# Nanobody substitutions against a C2 domain-containing protein

The target was a C2 domain-containing protein from Artiodactyla.

Target sequence: MELERKRRGEKFADKKPKVQLAISYKDAKLTILVKHMKNIHLPDGSAPSAHVEFYLLPYPSEARRRKTKSVPKCTDPTYNEIVVYDEVTELQGHVLMLIVKSKTTFVGAINIQLCSVTLNEEKWYPLGNSII

Starting nanobody, numbered sequentially rather than by an antibody scheme: DVQLQESGGGLVQAGGSLRLSCAASGSILSFIWVGWWRQAPGKEREFVARILLKNNIRLADSVKGRFTISIDSAENTLALQMNRLKPEDTAVYYCFAWNLSDYWGQGTQVTVSS

All structures and outcomes here were computed predictions, and no binding was measured.

## Design 1: I32V and R58S

Together, I32V and R58S greatly helped predicted binding. In CDR1, Val32 stayed against target Met97 and Ile131 but exchanged Ile132 for Leu57. In CDR2, Arg58 had grazed target Gly93, whereas Ser58 made no lasting contact; binder Arg50 now reached target Pro58. The smaller side chains may have let the loops settle closer. Both were carried into the working design.

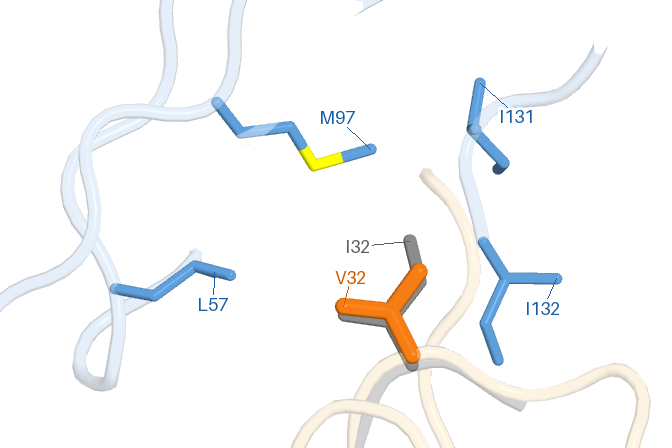
I32V, with the old side chain gray, the new one orange, and target Leu57, Met97, Ile131 and Ile132 blue. Dashes in these pictures mark polar contacts in a single prediction; the text goes by what most predictions agree on, which may be fewer bonds.

## Design 2: L29N, F31P, V32I and R50E

Under this variant, the modelled interaction was disfavoured. Asn29 lost a light touch on target Ile132 that Pro31 kept, Ile32 missed target Leu57 and Ile131, and Glu50 still met Pro58. Binder Asp102 gained a salt bridge to target Arg64, but binder Trp33 lost its hydrogen bond to the Pro58 backbone. The gains apparently did not cover the losses.

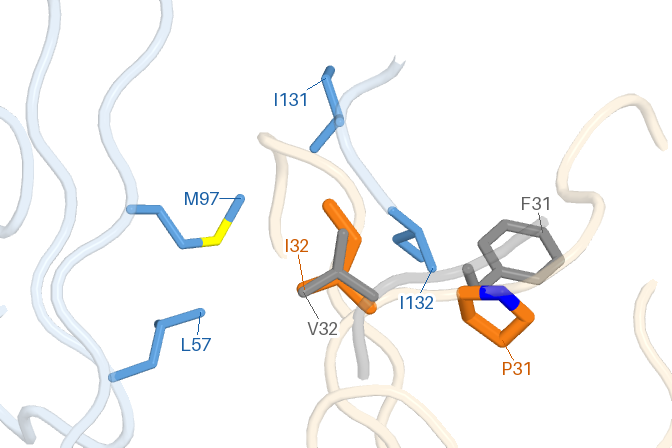
V32I and F31P with target Leu57, Met97, Ile131 and Ile132.

## Design 3: F31W and L53V

The F31W and L53V changes hurt predicted binding. Trp31, like phenylalanine, only brushed target Ile132. The shorter Val53 in CDR2 kept target Asn111 but lost Val95, and binder Val32 left Leu57. A new hydrogen bond from binder Asn56 to target Gln113 seemingly could not replace that hydrophobic packing.

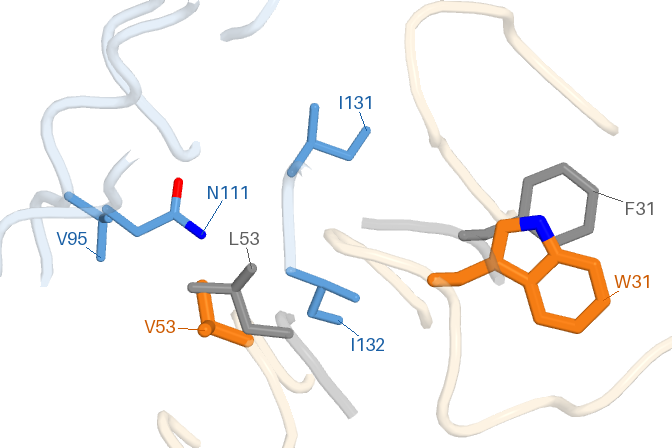
L53V and F31W with target Val95, Asn111, Ile131 and Ile132.

## Design 4: L52F and K54V

When L52F and K54V were introduced, the predicted complex was much weaker, with no reliable binding position. In CDR2, Leu52 had rested on target Leu57 and Lys54 on Ile132. A ring may have crowded the first site, or valine may have fallen short of the second.

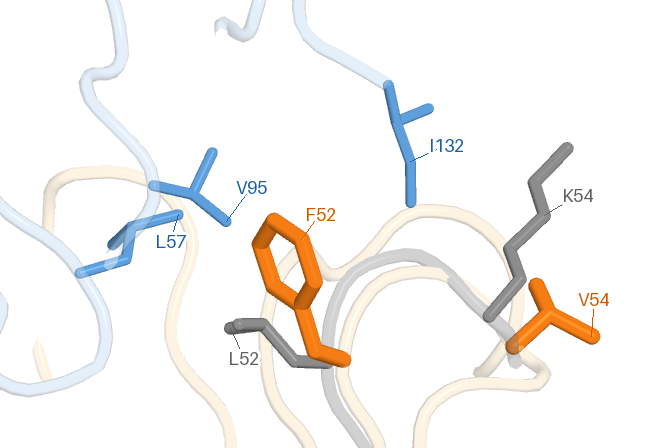
L52F and K54V laid onto the earlier pose, with target Leu57, Val95 and Ile132.

## Design 5: W33I

W33I was evaluated alone and gave a tighter predicted binder than the working design. Ile33 in CDR1 still packed against target Pro58 and Pro60, although tryptophan's hydrogen bond to the Pro58 backbone disappeared and binder Val32 left Leu57. The contacts did not explain the gain; perhaps isoleucine fitted the nonpolar proline rings better. W33I joined the working design.

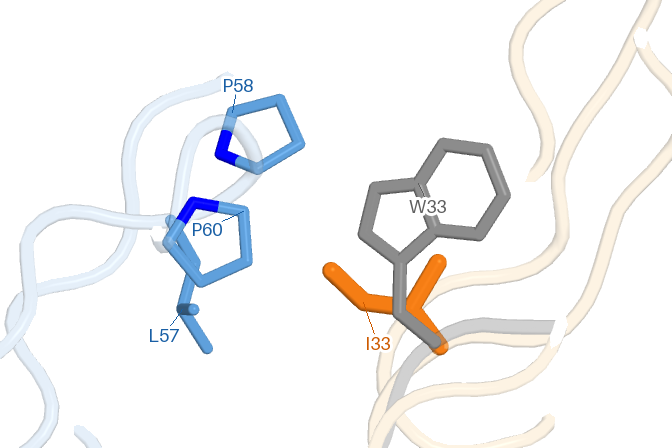
W33I with target Leu57, Pro58 and Pro60.

## Design 6: L29Y, R50L, L53D and L100I

This set badly hurt predicted binding, and the nanobody could not be placed with confidence. Leu29 had grazed target Ile132, Arg50 had met Pro58, Leu53 had covered Val95 and Asn111, and Leu100 in CDR3 had lain against Tyr55, Ile99 and Ile131. Burying aspartate beside Val95 could have been costly, but no substitution was isolated.

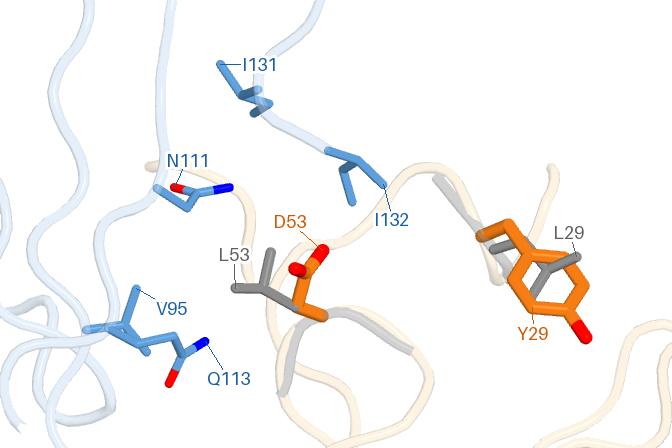
L53D and L29Y laid onto the earlier pose, with target Val95, Asn111, Gln113, Ile131 and Ile132.

## Design 7: F31D and I33K

Under F31D and I33K, the computed interaction was strongly disfavoured and the pose uncertain. Phe31 had been peripheral, near target Ile132, while Ile33 had covered Pro58 and Pro60. Both became charged, and those nonpolar target side chains probably offered little compensation for shedding water.

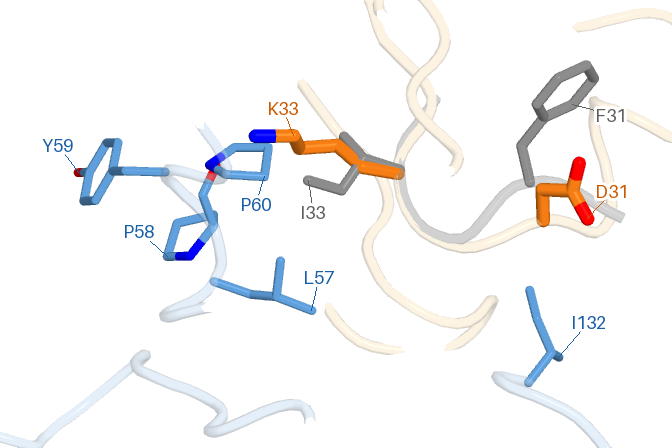
I33K and F31D laid onto the earlier pose, with target Leu57, Pro58, Tyr59, Pro60 and Ile132.

## Design 8: L52E and K54A

The L52E and K54A changes sharply reduced predicted binding. Glu52 no longer held target Leu57, nor Ala54 Ile132. The nanobody shifted, taking Ile33 off target Pro58 and Pro60 and Arg50 off Pro58. This suggested that CDR2 packing helped position the neighbouring loop too.

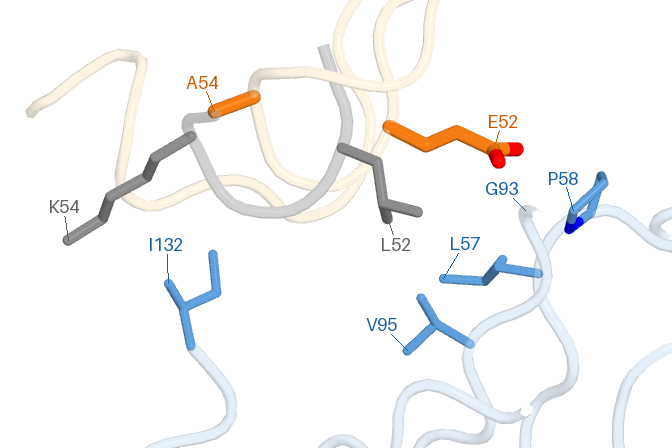
L52E and K54A with target Leu57, Pro58, Gly93, Val95 and Ile132.

## Design 9: S30R and I33V

When S30R and I33V were introduced, the modelled complex was much weaker. Arg30 in CDR1 skimmed target Ile132, as serine had. Val33, one carbon smaller than isoleucine, lost Pro58 and Pro60, making it the likelier cause.

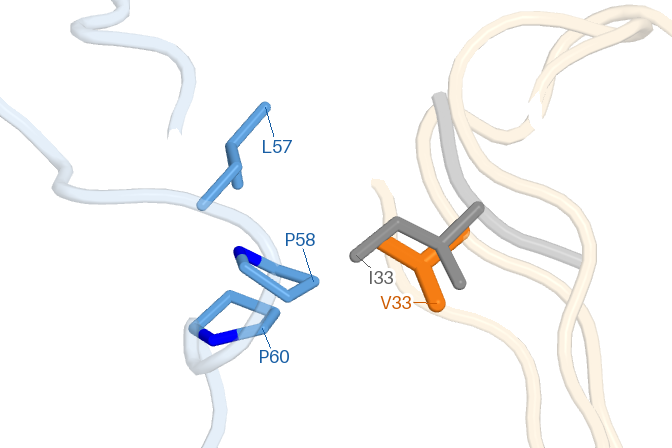
I33V with target Leu57, Pro58 and Pro60.

## Design 10: F31L and L53Y

F31L with L53Y gave a far looser predicted binder than the working design, with no dependable pose. Phe31 had only brushed target Ile132, whereas Leu53 had sat against Val95 and Asn111. Tyrosine may have been too bulky for that strand surface.

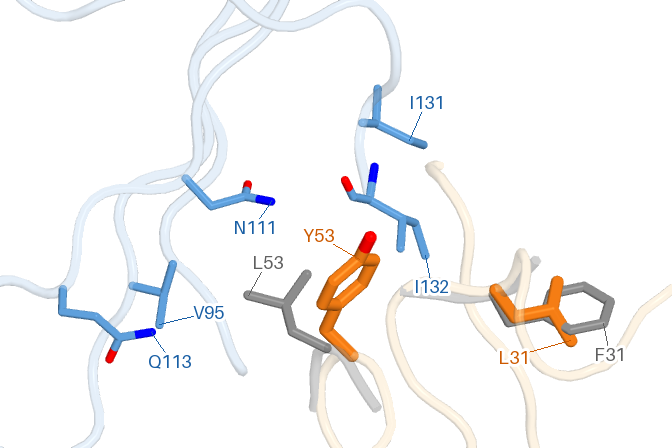
L53Y and F31L laid onto the earlier pose, with target Val95, Asn111, Gln113, Ile131 and Ile132.

## Design 11: L100Y

L100Y alone severely hurt predicted binding and left the pose unresolved. Leu100 had nestled against target Tyr55, Ile99 and Ile131. That hydrophobic site appeared to suit leucine's shape better than a long, rigid ring with a polar tip.

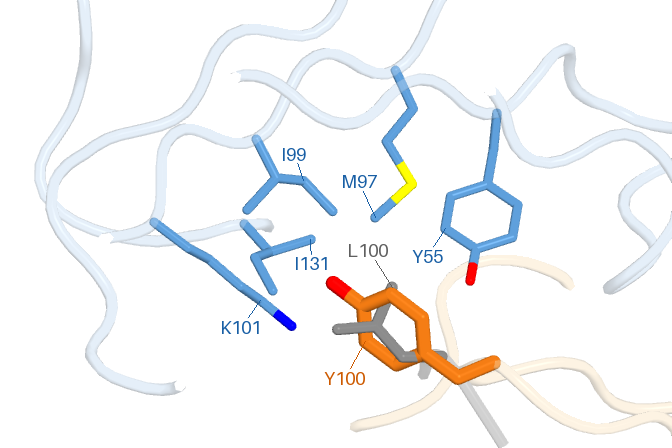
L100Y with target Tyr55, Met97, Ile99, Lys101 and Ile131.

## Design 12: L29G, I33A, L52F and L100N

Under this variant, the predicted interaction was heavily disfavoured, and no convincing pose emerged. Beyond Leu29's marginal contact with target Ile132, it shrank the side chain on Pro58 and Pro60, enlarged the one on Leu57, and put a polar amide where leucine had met Tyr55, Ile99 and Ile131. Any of these could have disrupted packing.

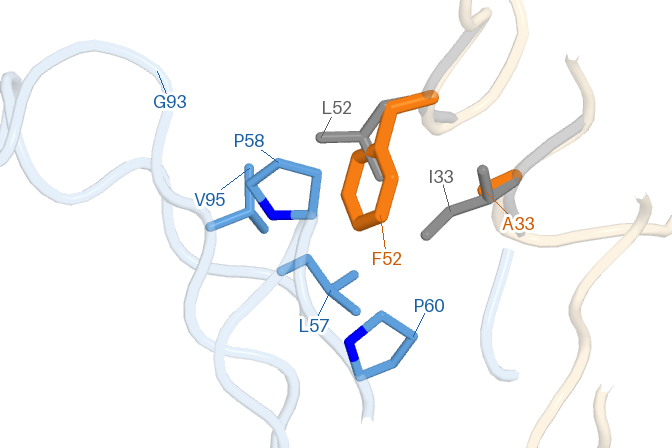
L52F and I33A laid onto the earlier pose, with target Leu57, Pro58, Pro60, Gly93 and Val95.

## Design 13: S30K, R50Y, L53Y and N99R

These changes greatly hurt computed binding, leaving no trustworthy placement. Ser30 and CDR3's Asn99 had lightly touched target Ile132 and Ile131, respectively. Tyrosines replaced Arg50 on target Pro58 and Leu53 on Val95 and Asn111. L53Y, shared with design 10, was a plausible but unproven cause.

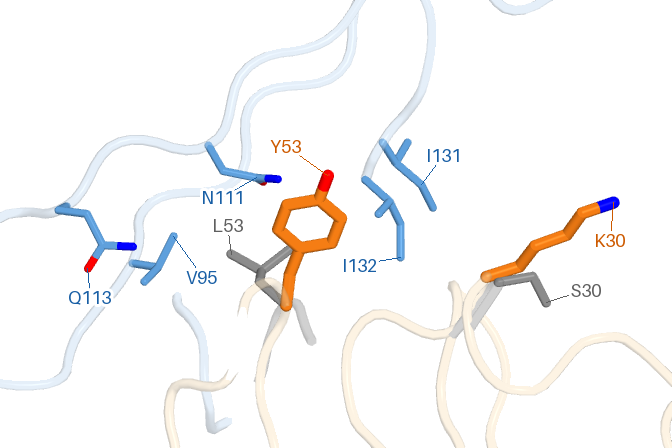
L53Y and S30K laid onto the earlier pose, with target Val95, Asn111, Gln113, Ile131 and Ile132.

## Design 14: I33V, K54R, W98F and N99R

When these were introduced, the predicted complex was much weaker. Phe98 in CDR3 retained tryptophan's partners, target Tyr55, Leu57, Pro60 and Met97. Arg54 kept target Ile132, and Arg99 packed against Ile131. However, Val33 left the prolines and only grazed Leu57, while binder Leu100 traded packing on Tyr55 and Ile131 for a backbone hydrogen bond to Tyr55. Lost nonpolar contact probably dominated.

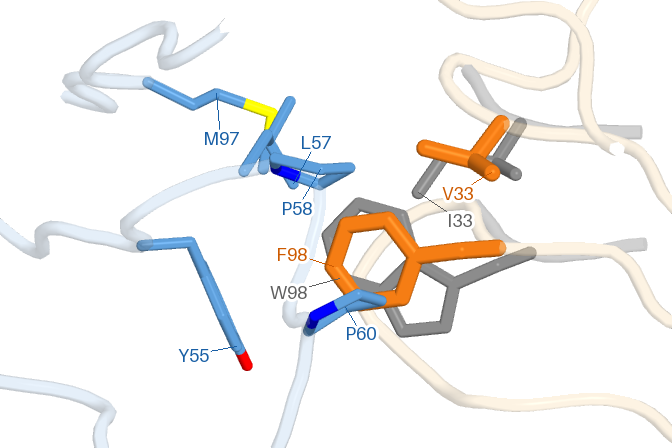
W98F and I33V with target Tyr55, Leu57, Pro58, Pro60 and Met97.

## Design 15: L53V

L53V on its own gave a looser predicted binder than the working design. As in design 3, Val53 kept target Asn111 but lost Val95; binder Val32 also left Ile132. Leucine's extra reach therefore seemed to matter.

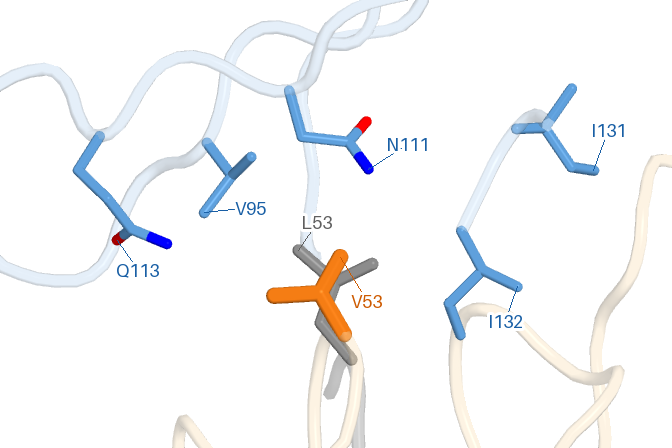
L53V with target Val95, Asn111, Gln113, Ile131 and Ile132.

## Design 16: W98I and L100W

This pair hurt predicted binding considerably, and the pose became unreliable. Trp98 had spanned target Tyr55, Leu57, Pro60 and Met97, with Leu100 alongside on Tyr55, Ile99 and Ile131. Moving the bulk along CDR3 may have underfilled the first site and overfilled the second.

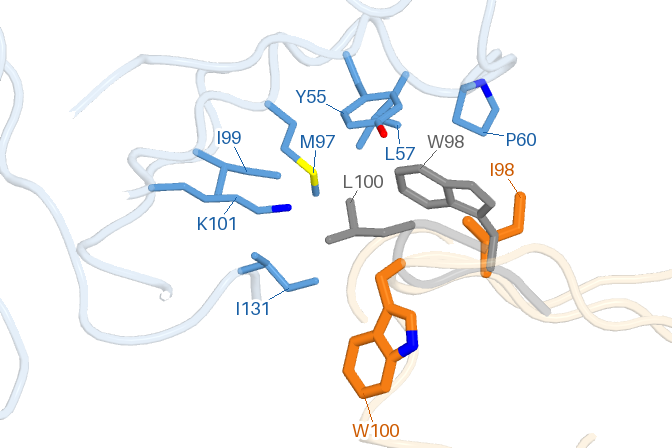
L100W and W98I laid onto the earlier pose, with target Tyr55, Leu57, Pro60, Met97, Ile99, Lys101 and Ile131.

## Design 17: S30R, K54R, N55T and N99R

Under this variant, the predicted interaction was favoured. Arg99 packed against target Ile131, which asparagine had only brushed, and Arg54 kept Ile132. Binder Leu53 gained Ile132 as Val32 lost it. Arg30 remained peripheral, and Thr55, like Asn55, made no persistent contact. Arginine's long aliphatic stem may have helped cover the target's C-terminal isoleucines, though no substitution could be credited alone. All four were kept.

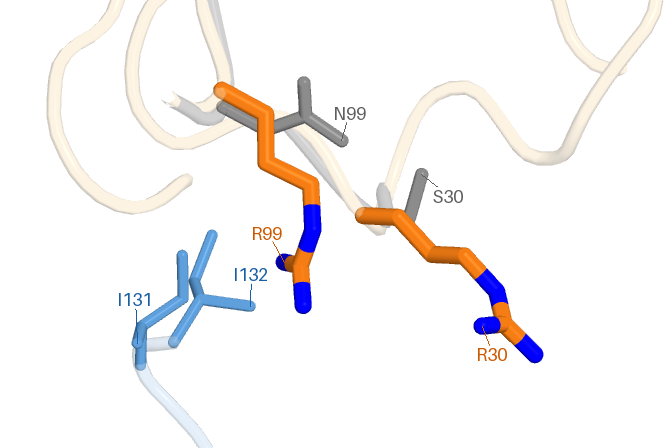
N99R and S30R with target Ile131 and Ile132.

## The resulting nanobody

Design 17 was the best overall, carrying S30R, I32V, W33I, K54R, N55T, R58S and N99R. Its predicted binding was far better than the start's, with a confidently modelled interface.

Final sequence: DVQLQESGGGLVQAGGSLRLSCAASGSILRFVIVGWWRQAPGKEREFVARILLRTNISLADSVKGRFTISIDSAENTLALQMNRLKPEDTAVYYCFAWRLSDYWGQGTQVTVSS

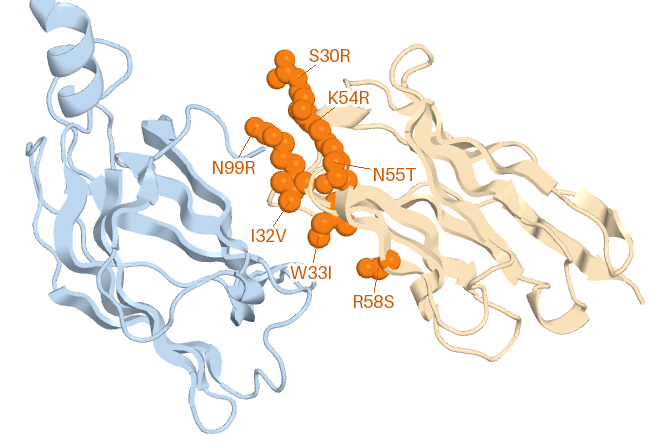
The final complex, with the target pale blue, the binder pale orange and side chains differing from the start as orange spheres.

## What the target wanted

The predictions favoured closely fitted hydrophobic packing. In CDR3, that meant a broad aromatic, Trp98, across target Tyr55, Leu57, Pro60 and Met97, and Leu100 against Tyr55, Ile99 and Ile131. In CDR1, they favoured compact Val32 on target Met97 and Ile131, and Ile33 on Pro58 and Pro60. In CDR2, they favoured Leu52 on target Leu57 and Val95, and Leu53 on Val95, Asn111 and Ile132. Long side chains suited the rim, with binder Arg50, Arg54 and Arg99 meeting target Pro58, Ile132 and Ile131, respectively.

The clearest things to avoid were valine at binder position 53 and tyrosine at 100, each predicted to weaken binding alone. Combined substitutions also argued, less directly, against shrinking Ile33, shortening position 54, or putting charges or rings at 52 and 53. New hydrogen bonds or a salt bridge did not rescue designs that lost nonpolar packing.